Engineer: The target is Immunity protein 70 of a polymorphic toxin system, from Aureimonas.

Target sequence: MIDGRMSLDGTSVEDRIEGSVYRARDEFETLDAIVTNGIRSWQFQGDDLIEFVRRCIYAMVDAGAKPFDGDIGGVAPNFYPTDRWGTTREDIADSLIAEWQRQGGGELPFWSYAFAFVEDYYPDGWPEPRR

Starting nanobody: EVQLVESGGGLVQPGGSLRLSCAASDYTFRRLNLGWYRQAPGKGREFVAAIGVVGITDYADSVKGRFTISRDNSKNTVYLQMNSLRAEDTAVYYCAAWWPSSEEPQYWGQGTQVTVSS

Analyst: Every structure and binding outcome here is computed rather than measured.

Engineer: Numbering each chain sequentially, the first variant is R31M+A50Y+E103W. Binder Arg31 salt-bridges target Asp120 and hydrogen-bonds the backbone of Arg25 and Asp26. Ala50 grazes target Ile72, and Glu103 rests on target Ala76. What happens?

Analyst: Computed binding goes down, so the starting design stays the reference. No reliable pose emerges. Methionine cannot replace arginine's polar bonds, though any of the changes could be responsible.

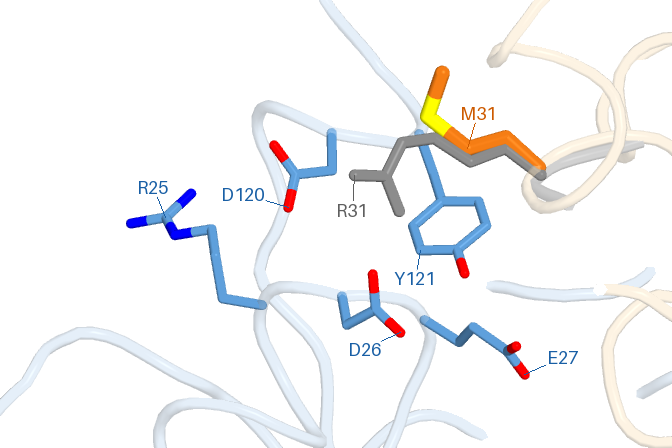
R31M overlaid on the reference pose near target Asp26 and Asp120, with the old side chain gray, the new one orange and target residues blue. Here and below, any dashes link polar atoms that lie close in one sampled model; only those that persist from model to model count as bonds in the text.

Engineer: What about V54I+S101R? Val54 touches target Phe28, Phe79 and Trp111, while Ser101 meets target Tyr122 and hydrogen-bonds Glu128.

Analyst: The pair is computed to be unfavorable, and its placement is uncertain. Both side chains grow, but their effects cannot be separated here.

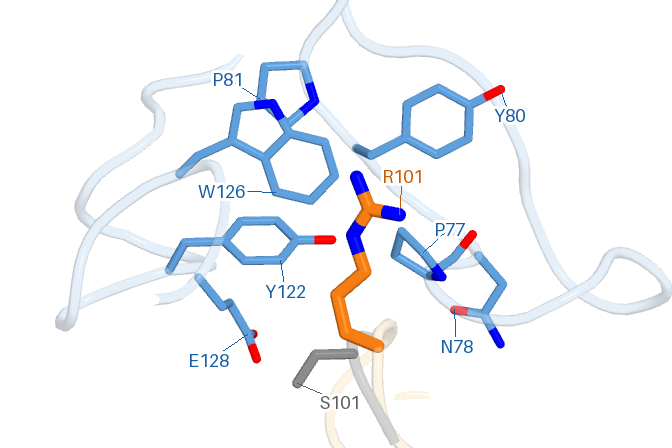
S101R overlaid on the reference pose near target Tyr122 and Glu128.

Engineer: And I51S+S102P+E103D? Ile51 skims target Ile72, Ser102 skims target Ala76 and Asn78, and Glu103 lies against that alanine.

Analyst: Computed binding drops, with no dependable pose. Proline may constrain the binder's CDR3 loop, or losing Ile51 may loosen its CDR2.

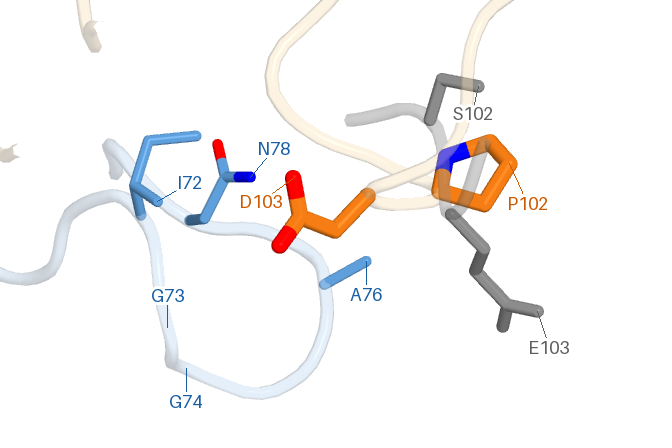
E103D and S102P overlaid on the reference pose near target Ala76 and Asn78.

Engineer: Next is R31I+I56K+W99D. Arg31 pairs with target Asp120, Ile56 contacts target Trp111, and Trp99 brushes target Asp120 and Tyr121.

Analyst: This is computed to be unfavorable, and the pose is unresolved. Removing a positive charge and adding a negative one near target Asp120 is a plausible cause.

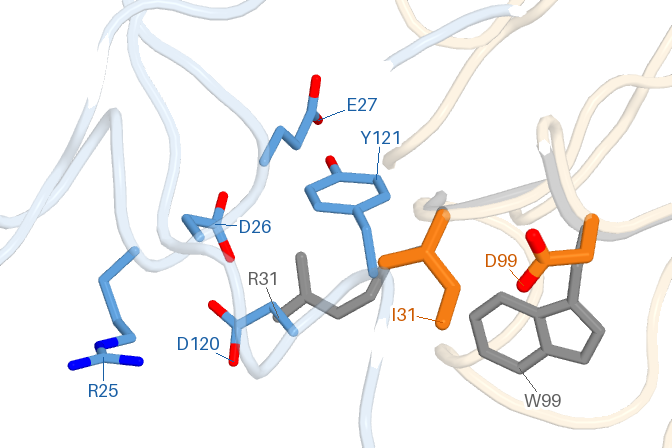
R31I and W99D overlaid on the reference pose near target Asp120 and Tyr121.

Engineer: How does V53L+P100L+S101Y fare? Val53 sits against target Phe28, Phe79 and Tyr121. Pro100 touches target Phe79 and shares a backbone hydrogen bond with Asn78, and Ser101 contacts target Tyr122 and Glu128.

Analyst: Computed binding falls. Without a trustworthy pose, crowding against the target's aromatic rings is only a guess.

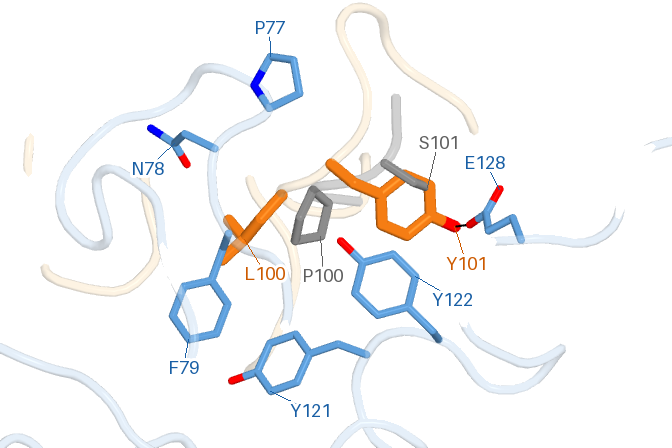
P100L and S101Y with target Phe79, Tyr121 and Tyr122.

Engineer: Consider G55R+P100V. Gly55 has no stable contact, and Pro100 meets target Asn78 and Phe79.

Analyst: Computed binding goes up, making this the reference. Arg55 salt-bridges target Glu27 and lies against Trp111, while Val100 touches target Phe79, Tyr121 and Tyr122. Charge pairing and broader nonpolar contact may both contribute.

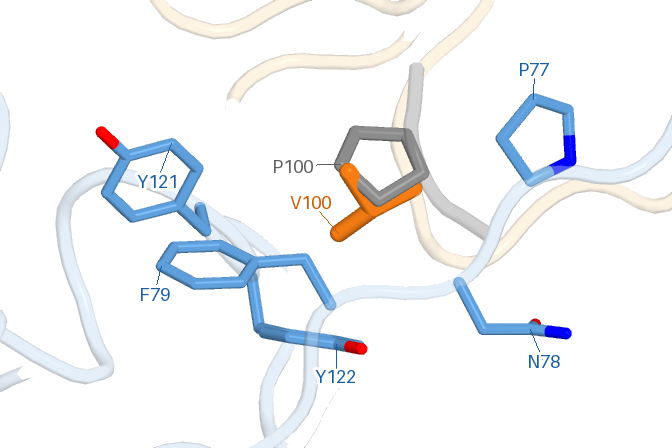
P100V with target Phe79, Tyr121 and Tyr122.

Engineer: What does I56S do? Ile56 now leans on target Ile72.

Analyst: Computed binding is essentially unchanged, so the reference keeps Ile56. Ser56 still touches target Ile72 and hydrogen-bonds its backbone, and binder Asn33 gains contact with it too. These may offset the lost nonpolar bulk.

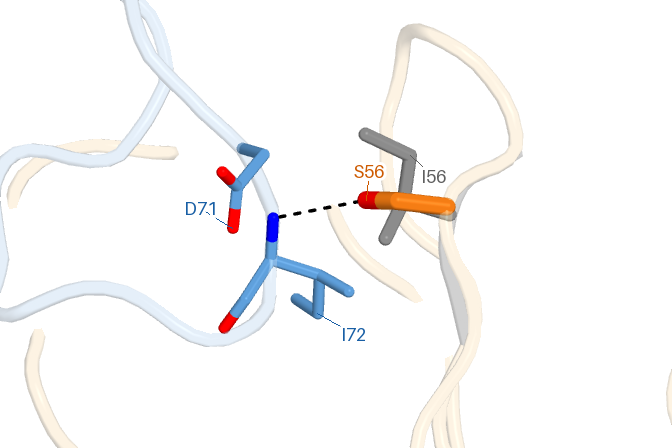
I56S with target Asp71 and Ile72.

Engineer: And R55M+S101F? Arg55 engages target Glu27 and Trp111, and Ser101 touches target Tyr122.

Analyst: The variant is computed to be strongly unfavorable and has no reliable pose. Methionine cannot keep the salt bridge, and phenylalanine may fit poorly at 101.

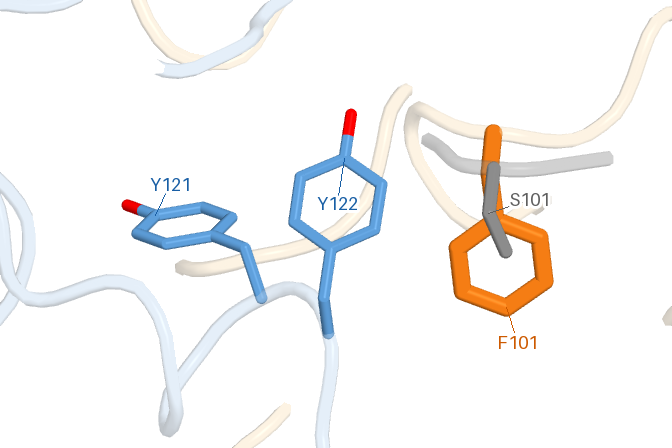
S101F with target Tyr121 and Tyr122.

Engineer: What about V54I alone? Val54 rests on target Phe28 and Phe79.

Analyst: It is computed to be favorable and joins the reference. Ile54 touches the same rings, so its extra carbon probably fills the space better.

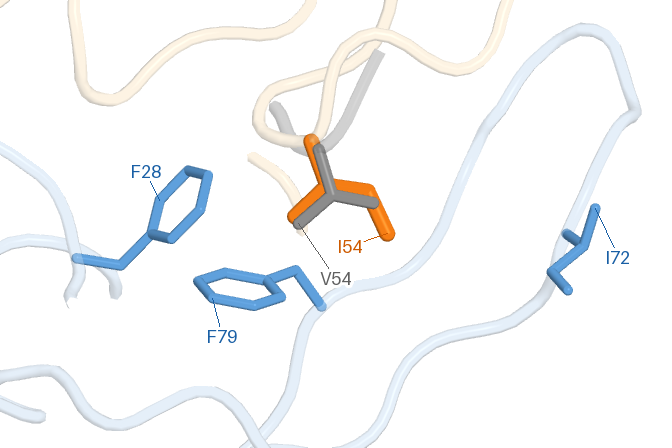
V54I with target Phe28, Ile72 and Phe79.

Engineer: And S101R alone? Ser101 lies against target Tyr122 and Glu128.

Analyst: Computed binding goes down sharply. Arg101 keeps both contacts and adds a salt bridge to target Glu128, so the contacts do not explain the loss.

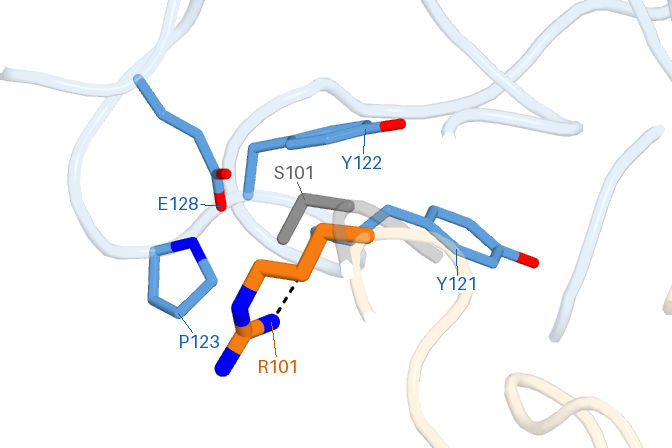
S101R with target Tyr122 and Glu128.

Engineer: Next is R31G+G52R. Arg31 holds target Arg25, Asp26, Asp120 and Tyr121, while Gly52 has no consistent partner.

Analyst: Computed binding falls steeply, leaving the placement uncertain. Glycine gives up the side-chain bonds at 31, and arginine may be too large at 52.

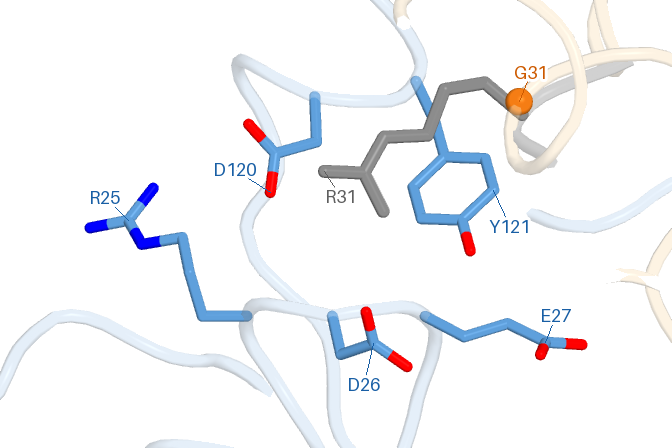
R31G overlaid on the reference pose near target Arg25, Asp26 and Asp120.

Engineer: How about N33L+S101R? Asn33 has no lasting contact in the reference, and Ser101 touches target Tyr122 and Glu128.

Analyst: Together they are computed to be favorable, and both carry forward. Leu33 contacts target Ile72 and Asn78. Arg101 salt-bridges target Asp124, hydrogen-bonds the backbone of Gly125 and Pro127, and touches Tyr122 and Pro129. Binder Val53 and Ile54 gain backbone hydrogen bonds to target Asp71. Since S101R alone loses against the same reference, Leu33 makes the difference, perhaps by seating the binder so that arginine reaches other partners.

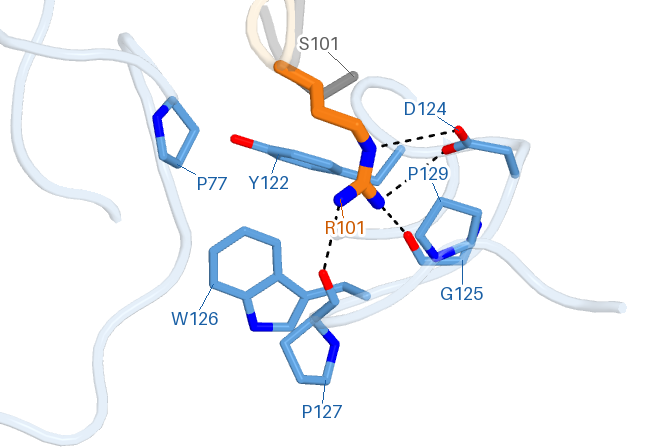
S101R with target Tyr122, Asp124, Gly125 and Pro127.

Engineer: Take R30K+I56S+E103D. Arg30 bonds to the side chain and backbone of target Asp26. Ile56 touches target Asp71 and Ile72, its backbone bonding to Asp71, and Glu103 meets target Ala76.

Analyst: Computed binding rises, and this becomes the reference. Lys30 preserves arginine's bonds, Ser56 adds a hydrogen bond to target Asp71, and Asp103 hardly reaches target Ala76. Binder Arg31, Arg55 and Ser102 gain contacts with target Glu27, Trp111 and Asn78, respectively. Serine, neutral earlier, may suit the now engaged Asp71, but no single change can be credited.

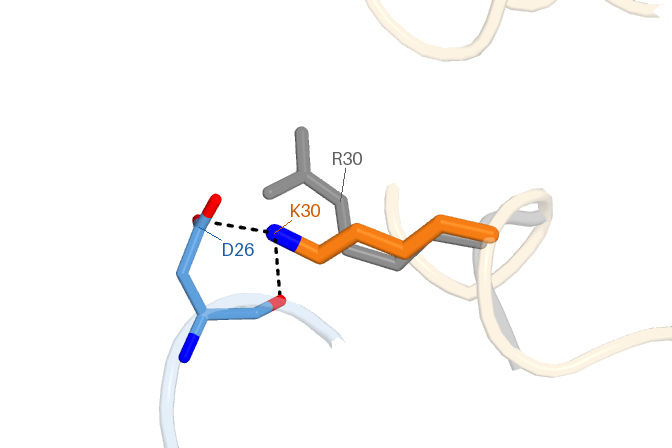
R30K with target Asp26.

Engineer: What does G52N do? Gly52 only grazes target Asp71 and Ile72.

Analyst: It is computed to be highly unfavorable. Asn52 merely brushes target Asn78. Binder Ile54 gains target Trp111, but Leu33 loses target Ile72 and Asn78, and Val53 loses target Phe28. A side chain here seems to disturb its neighbors' packing.

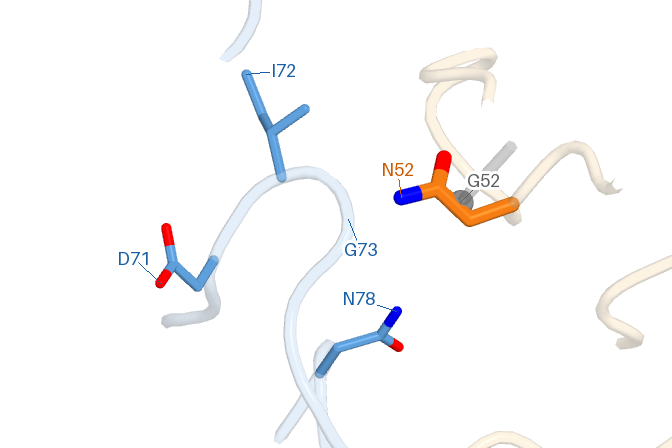
G52N with target Asp71, Ile72 and Asn78.

Engineer: And L33Q+W99V? Leu33 sits on target Ile72 and Asn78, and Trp99 on target Tyr121 and Pro123.

Analyst: Computed binding goes far down, with no dependable pose. A polar residue at 33 and a smaller one at 99 could each weaken nonpolar packing.

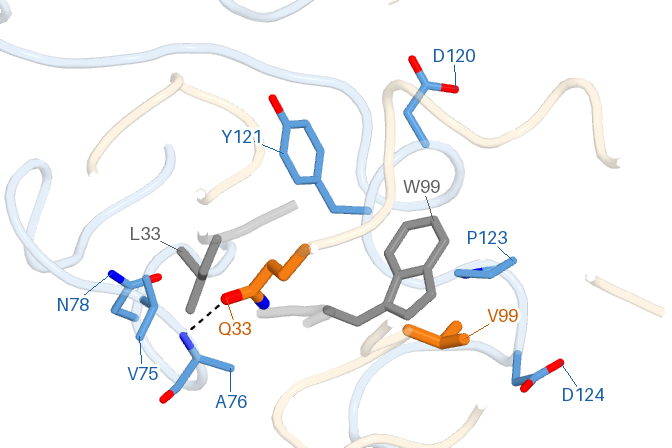
L33Q and W99V with target Asn78, Tyr121 and Pro123.

Engineer: What about I54F+V100L? Ile54 contacts target Phe28, Asp71 and Phe79. Val100 touches target Phe79, Tyr121 and Tyr122 and bonds to Asn78's backbone.

Analyst: There is a large drop in computed binding. The pose shifts: Phe54 reaches target Glu27, Ile72, Pro77 and Tyr121 but leaves Asp71, while Leu100 trades the tyrosines and backbone bond for target Ala76 and Pro77. Binder Leu33 slides to target Val75 and Ala76. The added bulk probably forces a poorer fit.

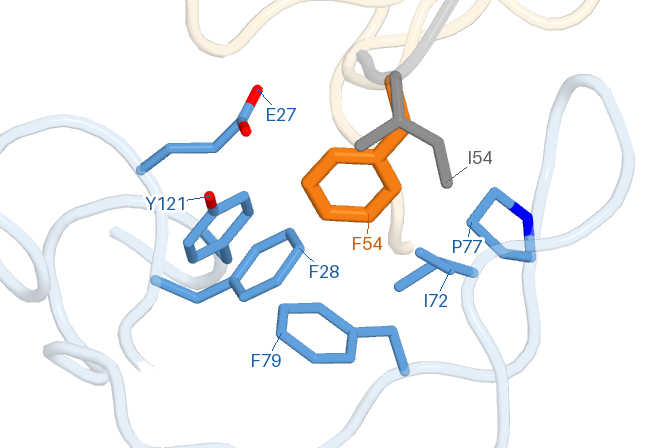
I54F with target Phe28, Phe79 and Tyr121, the old binder overlaid on the new pose.

Engineer: And G52A+R101Y? Gly52 skims target Asp71 and Ile72, while Arg101 engages the target loop from Tyr122 to Pro129, including Asp124.

Analyst: This is computed to be very unfavorable. Ala52 touches target Ile72, but binder Val53 and Ile54 lose their bonds to target Asp71. Tyr101 retains only target Tyr122. Either loss of polar bonds could account for it.

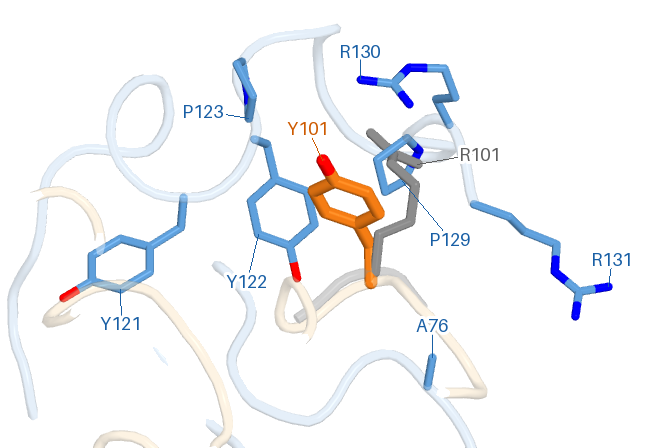
R101Y with target Tyr122, Pro123 and Pro129.

Engineer: Which design is best overall?

Analyst: The one carrying R30K+N33L+V54I+G55R+I56S+P100V+S101R+E103D. Its computed binding is far above the start's, and its interface is predicted with confidence.

Final sequence: EVQLVESGGGLVQPGGSLRLSCAASDYTFKRLLLGWYRQAPGKGREFVAAIGVIRSTDYADSVKGRFTISRDNSKNTVYLQMNSLRAEDTAVYYCAAWWVRSDEPQYWGQGTQVTVSS

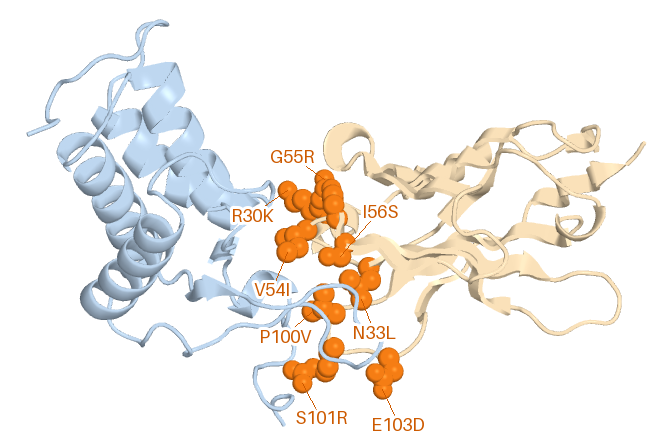
The final complex, with the target pale blue, the binder pale orange and side chains that differ from the start as orange spheres.

Engineer: What does this target want from a binder?

Analyst: The predictions favor moderately sized nonpolar side chains at the center. Binder Val53, Ile54 and Val100 cover the target patch of Phe28, Phe79, Tyr121 and Tyr122, flanked by Leu33 on target Ile72 and Trp99 on target Pro123. Around these, they favor positive charges: binder Lys30, Arg31, Arg55 and Arg101 pair with target Asp26, Asp120, Glu27 and Asp124, respectively. The binder's backbone from 53 to 56 and the Ser56 hydroxyl hold target Asp71.

They disfavor variants that replace binder Gly52, remove the charge at 31 or 55, enlarge Ile54 and Val100 together, or put an aromatic ring at 101, though most of that evidence comes from combined changes. Arg101 is favored only alongside Leu33, so a new salt bridge alone does not ensure better predicted binding.